Biochemist: The target is a HEPN domain-containing protein from Cytophagales.

Target sequence: MKPISELVWNRAVETLDDATANLQDERYLVAVNRSYYAVFYALTVLLYEKEHLNTKSHSGAHAKFRELYIKTGEFQKKASTWLDKVWELRQAGDYDFDEHITGEEAEQAVESARLFIKATANYFEK

Starting nanobody: QVQLQESGGGLVQAGGSLRLSCKASGITVSDVLMTWYRQAPGKERELVALIFPDGVTLTVDSVKGRFTISRDNVQNTVYLEMNNLKPEDTAVYYCNAIDIDLSLEYWGQGTQVTVSS

Co-folded model of the target and the binder:
Amino acid sequence: MKPISELVWNRAVETLDDATANLQDERYLVAVNRSYYAVFYALTVLLYEKEHLNTKSHSGAHAKFRELYIKTGEFQKKASTWLDKVWELRQAGDYDFDEHITGEEAEQAVESARLFIKATANYFEK
Amino acid sequence: QVQLQESGGGLVQAGGSLRLSCKASGITVSDVLMTWYRQAPGKERELVALIFPDGVTLTVDSVKGRFTISRDNVQNTVYLEMNNLKPEDTAVYYCNAIDIDLSLEYWGQGTQVTVSS
């Protein structure tokens, strides 16, 4: 793993711990925010390690992840579902006209982030 | 159209200080991963410091305690404050931005820092 990727990966793991702690404290909006960033950092590592952040075309990170890691069989298709759930809930918290994130939604966000981080850790043999 | 423009480089004596600026346009510095790299003559480009969208900063061990990365969201600018400069810090310093949502990476043109003994 490249030096910057190791640093960003460690940040992803710490951020997941923060999400879990905030869920336990019933700080649901914060837990969703932390889940989003934990996945954001892990996804950054995955794309950076295959050098796809250097492309000249505008492809979304989710599309690149599916192309590089799911289509290749390196991640199971359900990993895309975890990624999409976290993004969906973060968008709801940022832009919605209904700011209430339920405990169940926060649990879904944290669990999706945990599963994505676990799959990423297994991919890098951590 | 995204542009990153570094400034603040120059010639400085060992032990001196400089502050580099990276002014961004076309992106918001608090939405992306902002990084400083440097490249000395004949060497590969190396990471110096980074600031995450949520404001957390990291610096590499070789400059820890001497360099500080920071961000001004109003001016849309990232800084590298360099103190106790050494001749080994002589390099071209580059600003970098990673926009993960668009899978894009952007580089500035670089600014030269020269530290004389």

Structural biologist: Every structure and binding outcome here comes from computation rather than experiment.

Biochemist: With the starting nanobody as the reference, what does V56Y in CDR2 do?

Structural biologist: It is predicted to be tolerated, ranking about level, so the reference stays. Valine and tyrosine both rest against target R11, and the larger ring finds no new partner. Elsewhere, binder I100 loses contact with target A61.

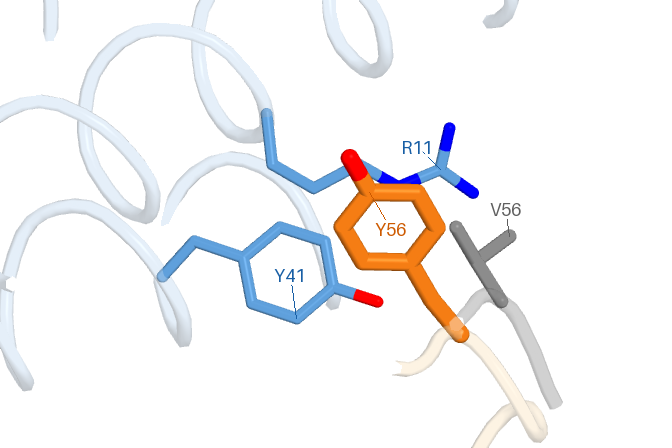
V56Y near target R11 and Y41, with the old side chain gray, the new one orange and target residues blue. These views use one predicted model apiece and draw its polar contacts as dashes; the description keeps to bonds found in a majority of the models.

Biochemist: What about F52Y+D54E+I98L?

Structural biologist: That variant ranks far lower. In the reference's CDR2, F52 lies against target V8, R11 and Y41, while D54 forms salt bridges with target R11 and R34 and a hydrogen bond to Y41. In CDR3, I98 meets target L53. The variant cannot be placed reliably, and no single substitution can be blamed.

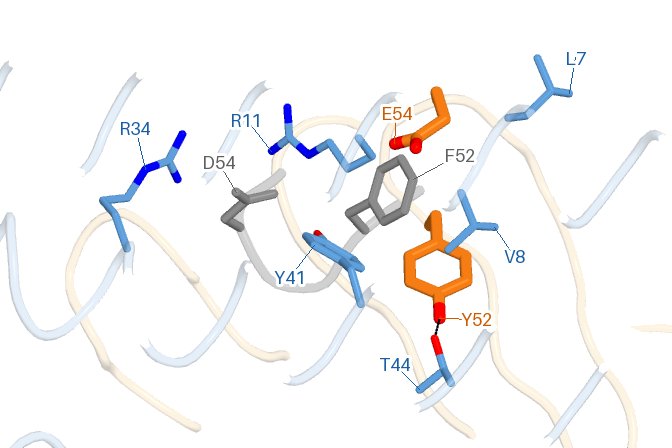
F52Y and D54E among target V8, R11, R34 and Y41.

Biochemist: And P53K, in CDR2?

Structural biologist: It is predicted to be severely damaging. The proline sits against the rings of target Y37 and F40, and with lysine no dependable binding mode emerges. A long, charged side chain probably suits that aromatic patch poorly, and the loop may also miss proline's rigidity.

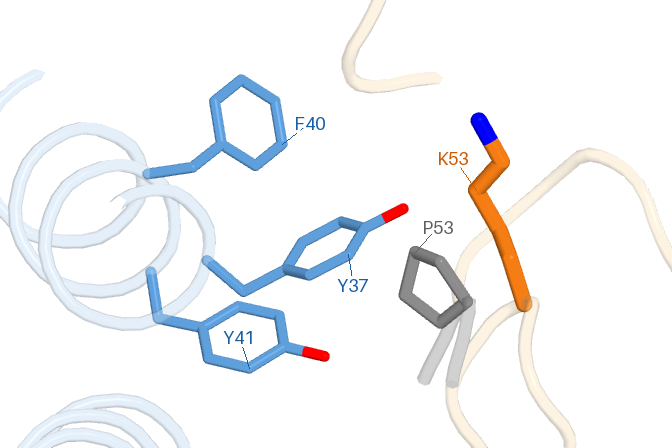
P53K beside target Y37, F40 and Y41.

Biochemist: How does D54E fare alone?

Structural biologist: It ranks far lower, with no trustworthy pose. Glutamate keeps the charge but adds a methylene, so I infer that the carboxylate needs aspartate's exact reach to meet target R11, R34 and Y41.

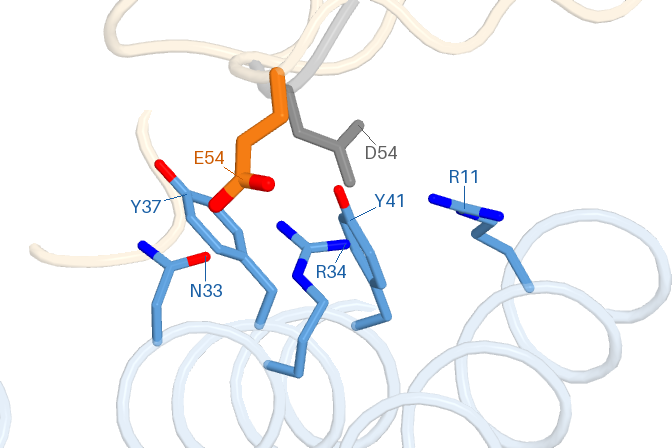
D54E laid onto the reference pose, near target R11, R34, Y37 and Y41.

Biochemist: What happens with P53G+I98Y+E105D?

Structural biologist: The combination is predicted to be very damaging. It removes the proline from target Y37 and F40 and alters CDR3 residues I98 and E105, which both touch target L53. Glycine might loosen CDR2, but the modelled complex is too uncertain to show new contacts, and the effects cannot be separated.

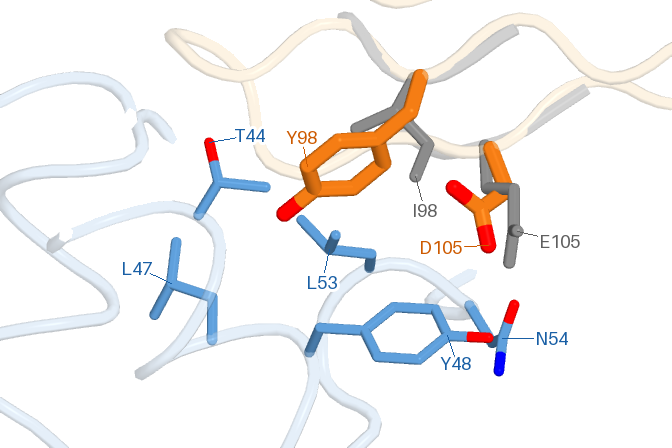
I98Y and E105D superimposed on the reference pose, near target L47, Y48 and L53.

Biochemist: And L33R+V56H+L58I?

Structural biologist: This ranks far below the reference. Binder L33, in CDR1, only grazes target T44, while V56 and L58 in CDR2 lean on target R11 and L7, respectively. The variant has no convincing placement. Burying an arginine could be costly, though any of these substitutions might be responsible.

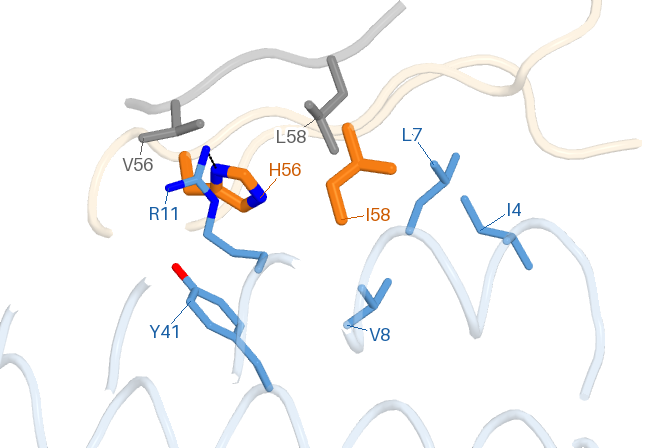
L58I and V56H facing target I4, L7, V8 and R11.

Biochemist: What does V56Y+I100V+S103V give?

Structural biologist: It ranks higher and becomes the reference. In CDR3, S103 trades a hydrogen bond to the backbone of target S59 for valine's packing against target L47, L53, G60, A61 and K64. Binder I100 reaches target F40, L43, T44, L47 and A61, whereas V100 keeps just F40. Binder Y56 stays on target R11, which binder F52 no longer touches. The nonpolar packing at position 103 is a plausible source of the gain, but this variant does not isolate it.

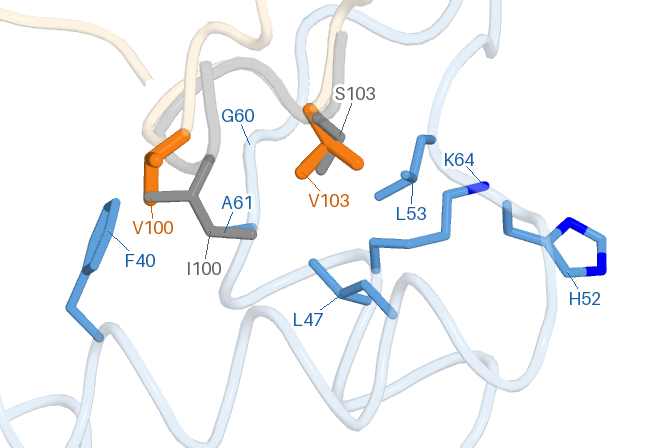
S103V and I100V with target F40, L47, L53, G60, A61 and K64.

Biochemist: From there, how does P53F+I98Y+V103S do?

Structural biologist: It ranks much lower, and its position on the target is unresolved. It puts bulky rings at binder positions 53 and 98 and removes the valine lying against target L47 and L53. Crowding and lost hydrophobic contact are both possible explanations.

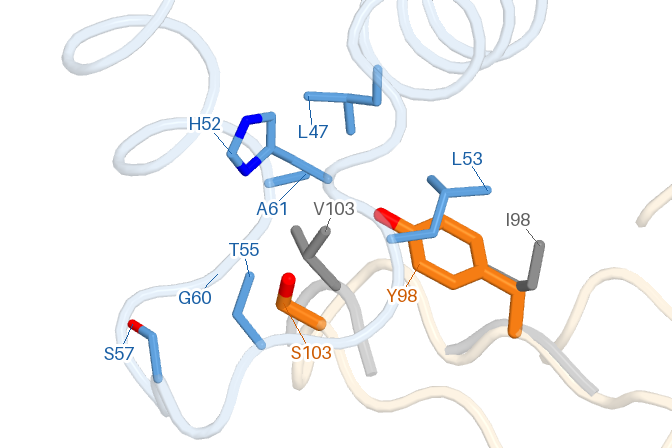
V103S and I98Y laid onto the reference pose, near target L47, L53, G60 and A61.

Biochemist: What about F52L?

Structural biologist: That is predicted to be advantageous, and it is carried forward. Phenylalanine contacts target V8, F40 and Y41 in the reference, while leucine contacts R11 and Y41. New packing appears between binder L33 and target T44, binder D54 and target Y41, and binder I98 and target Y48, although binder P53 leaves target Y37. The smaller, more flexible side chain may let the surrounding surfaces settle together.

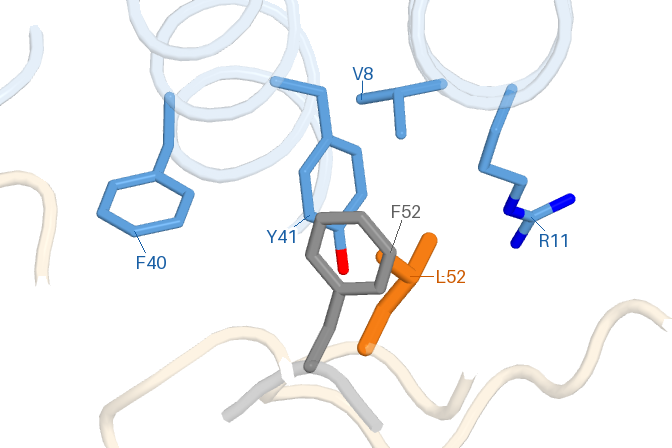
F52L among target V8, R11, F40 and Y41.

Biochemist: And L52A at the same position?

Structural biologist: Alanine ranks lower, so leucine stays. It still touches target Y41 but no longer reaches R11, and binder L33 loses target T44. Binder V100 gains target L43, and binder V103 gains target L47 and A61, without making up the difference. Alanine probably leaves this site underfilled.

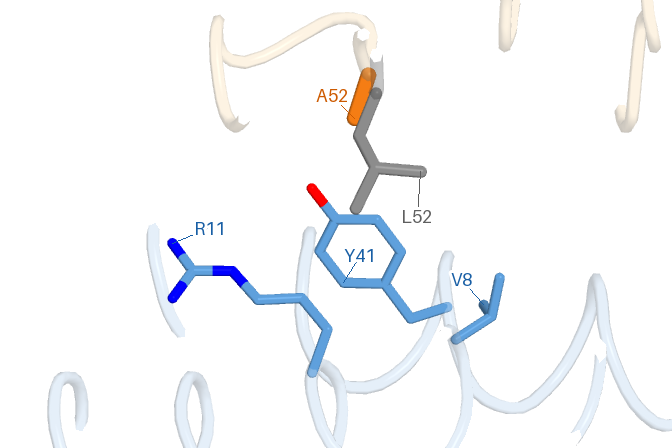
L52A near target V8, R11 and Y41.

Biochemist: How does V100N in CDR3 compare?

Structural biologist: It is predicted to be damaging. In the current reference, valine touches target F40 and T44. Asparagine retains only F40, and binder V103 also comes away from target L53 and K64. A polar amide seems a poor match for this largely nonpolar stretch of helix.

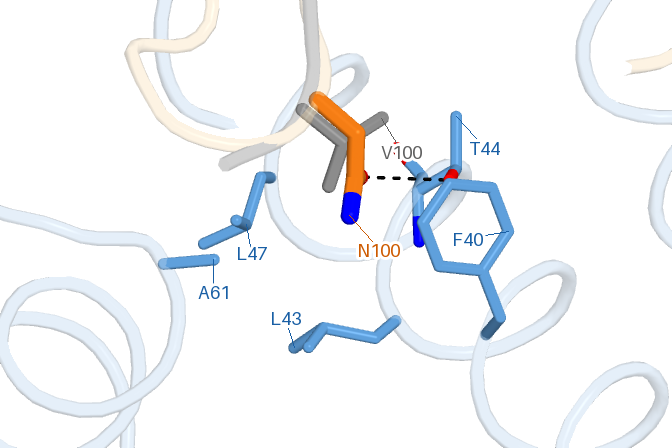
V100N beside target F40, L43, T44 and L47.

Biochemist: What is the result for D54N?

Structural biologist: It ranks far lower. Aspartate makes a salt bridge with target R34, lies against Y37 and Y41, and hydrogen-bonds to Y41, whereas asparagine yields no reliable complex. Asparagine keeps the size without the charge, and glutamate keeps the charge without the size, so the site appears to need both.

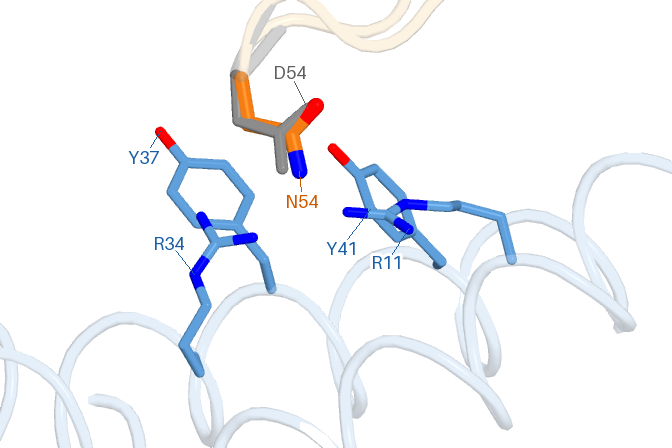
D54N superimposed on the reference pose, near target R11, R34, Y37 and Y41.

Biochemist: And L104G, in CDR3?

Structural biologist: This variant ranks higher and takes over as the reference. Leucine rests on target T55 and K56, while glycine merely brushes target L53. Its neighbour, binder E105, trades packing on target L53 for packing and a hydrogen bond with target Y48, and binder V100 gains target L43. Losing the bulk, or gaining backbone freedom, may let the loop position those other residues better.

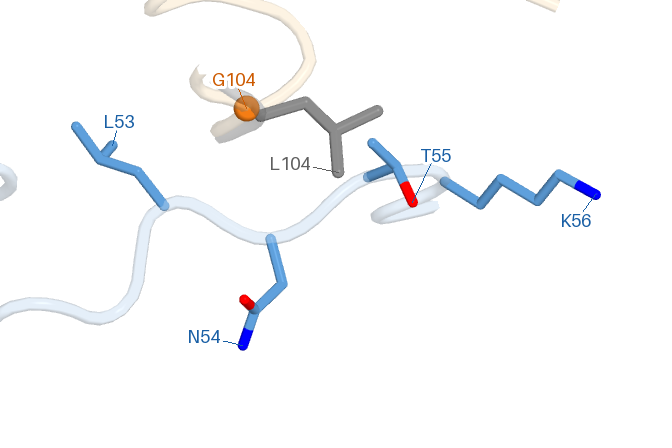
L104G alongside target L53, N54, T55 and K56.

Biochemist: What does the reversion Y56V do now?

Structural biologist: It ranks lower, so tyrosine is kept. Either residue contacts target R11, but with valine, binder E105 loses its packing and hydrogen bond to target Y48, while binder L50 gains target I4. Since the two residues rank alike in the starting nanobody, tyrosine's value seems to depend on the other substitutions, perhaps through how the whole binder sits.

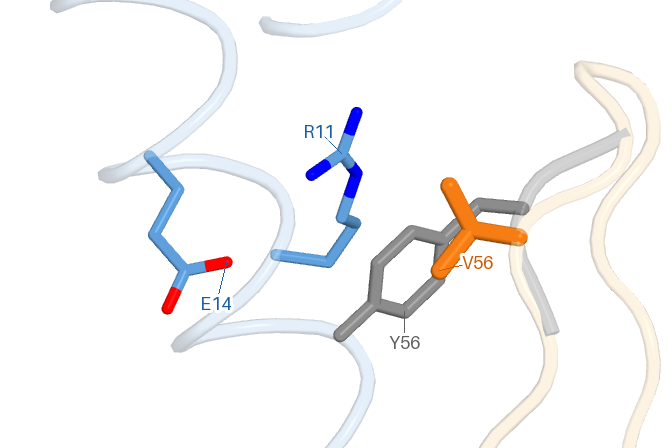
Y56V near target R11 and E14.

Biochemist: How about T57P in CDR2?

Structural biologist: The substitution is predicted to be damaging. Neither residue has a consistent contact with the target, so the effect is probably indirect, with proline constraining the backbone. Binder D54 loses its packing against target Y41, and binder E105 its hydrogen bond to target Y48. The binder's framework L47 shifts from target L7 to P3, and binder I98 picks up target L53.

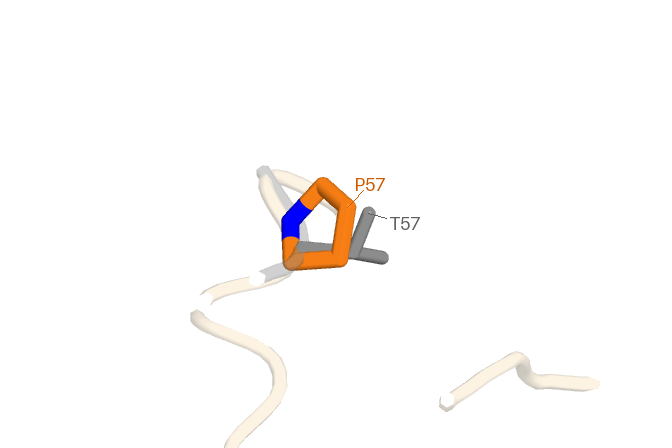
T57P, with no target residue close enough to be drawn.

Biochemist: And L33I in CDR1?

Structural biologist: It is predicted to be tolerated, with about the same rank, and the reference keeps leucine. Isoleucine holds target T44 and adds V8, while binder P53 gains target Y41. Extra contacts do not necessarily improve a design.

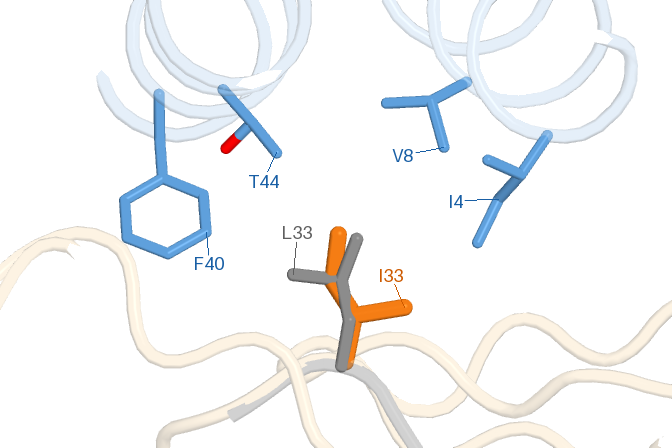
L33I among target I4, V8, F40 and T44.

Biochemist: What comes of D54E+L58I+G104F?

Structural biologist: It ranks far lower, without a credible pose. It lengthens the aspartate paired with target R34, reshapes the leucine on target L7 and puts bulk back at binder position 104. D54E could be enough, given its effect alone in the starting nanobody, but the other substitutions may contribute.

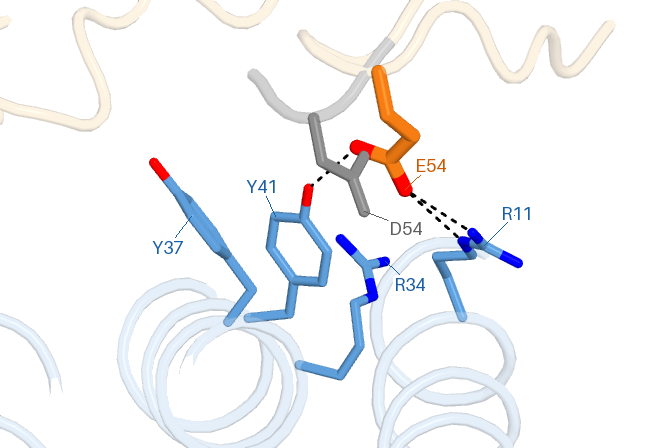
D54E near target R11, R34, Y37 and Y41.

Biochemist: How does L52I fare?

Structural biologist: It is predicted to be strongly damaging. Isoleucine touches target R11 and Y41 just as leucine does, so its own contacts do not explain the drop. Elsewhere, binder L33 loses target T44, binder L47 loses target L7, and binder E105 loses its hydrogen bond to target Y48. In exchange, binder P53 and I98 reach target Y37 and L53, respectively, and binder D54 regains a salt bridge with target R11. Branching next to the backbone may shift how the nanobody is seated.

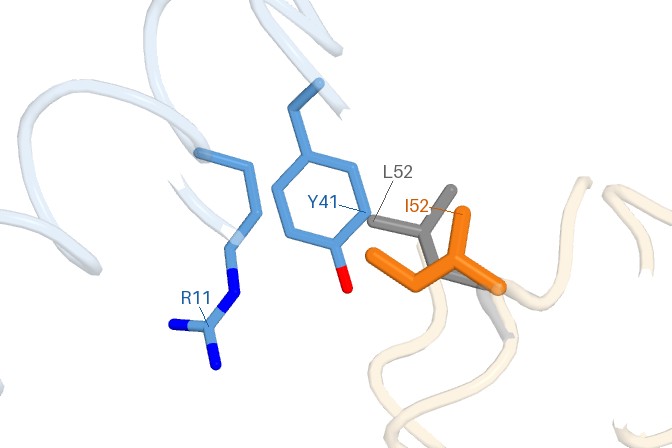
L52I beside target R11 and Y41.

Biochemist: Which design is best overall?

Structural biologist: The one carrying F52L+V56Y+I100V+S103V+L104G. It ranks far higher than the starting nanobody, and its interface is predicted with confidence.

Final sequence: QVQLQESGGGLVQAGGSLRLSCKASGITVSDVLMTWYRQAPGKERELVALILPDGYTLTVDSVKGRFTISRDNVQNTVYLEMNNLKPEDTAVYYCNAIDVDLVGEYWGQGTQVTVSS

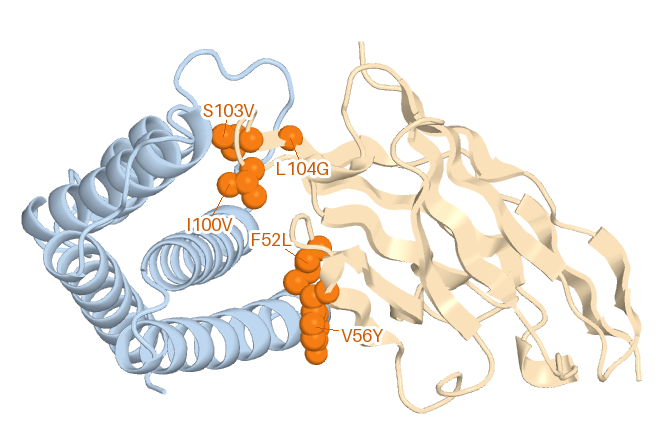
The whole final complex, with the target pale blue, the binder pale orange and side chains that differ from the start as orange spheres.

Biochemist: So what does this target want from a binder?

Structural biologist: In CDR2, the predictions favor aspartate at 54, paired with target R34 and hydrogen-bonded to Y41. Beside it, they favor proline at 53 against target F40 and leucine at 52 against target R11 and Y41. Tyrosine at 56, on target R11, is preferred to valine in the final setting. Binder L47, L50 and L58 cover target L7, and binder position 33 accepts leucine or isoleucine against target T44.

In CDR3, the favored design has compact hydrophobic residues, with V100 on target F40, L43 and T44 and V103 on target L53 and K64, although their separate gains are unresolved. Glycine is favored at 104, with binder I98 and E105 engaging target Y48.

The predictions argue against changing the length or charge of binder D54, and against lysine at 53, proline at 57 or asparagine at 100. At binder position 52, shape appears to matter as well as size, since phenylalanine and alanine rank below leucine, and isoleucine far below.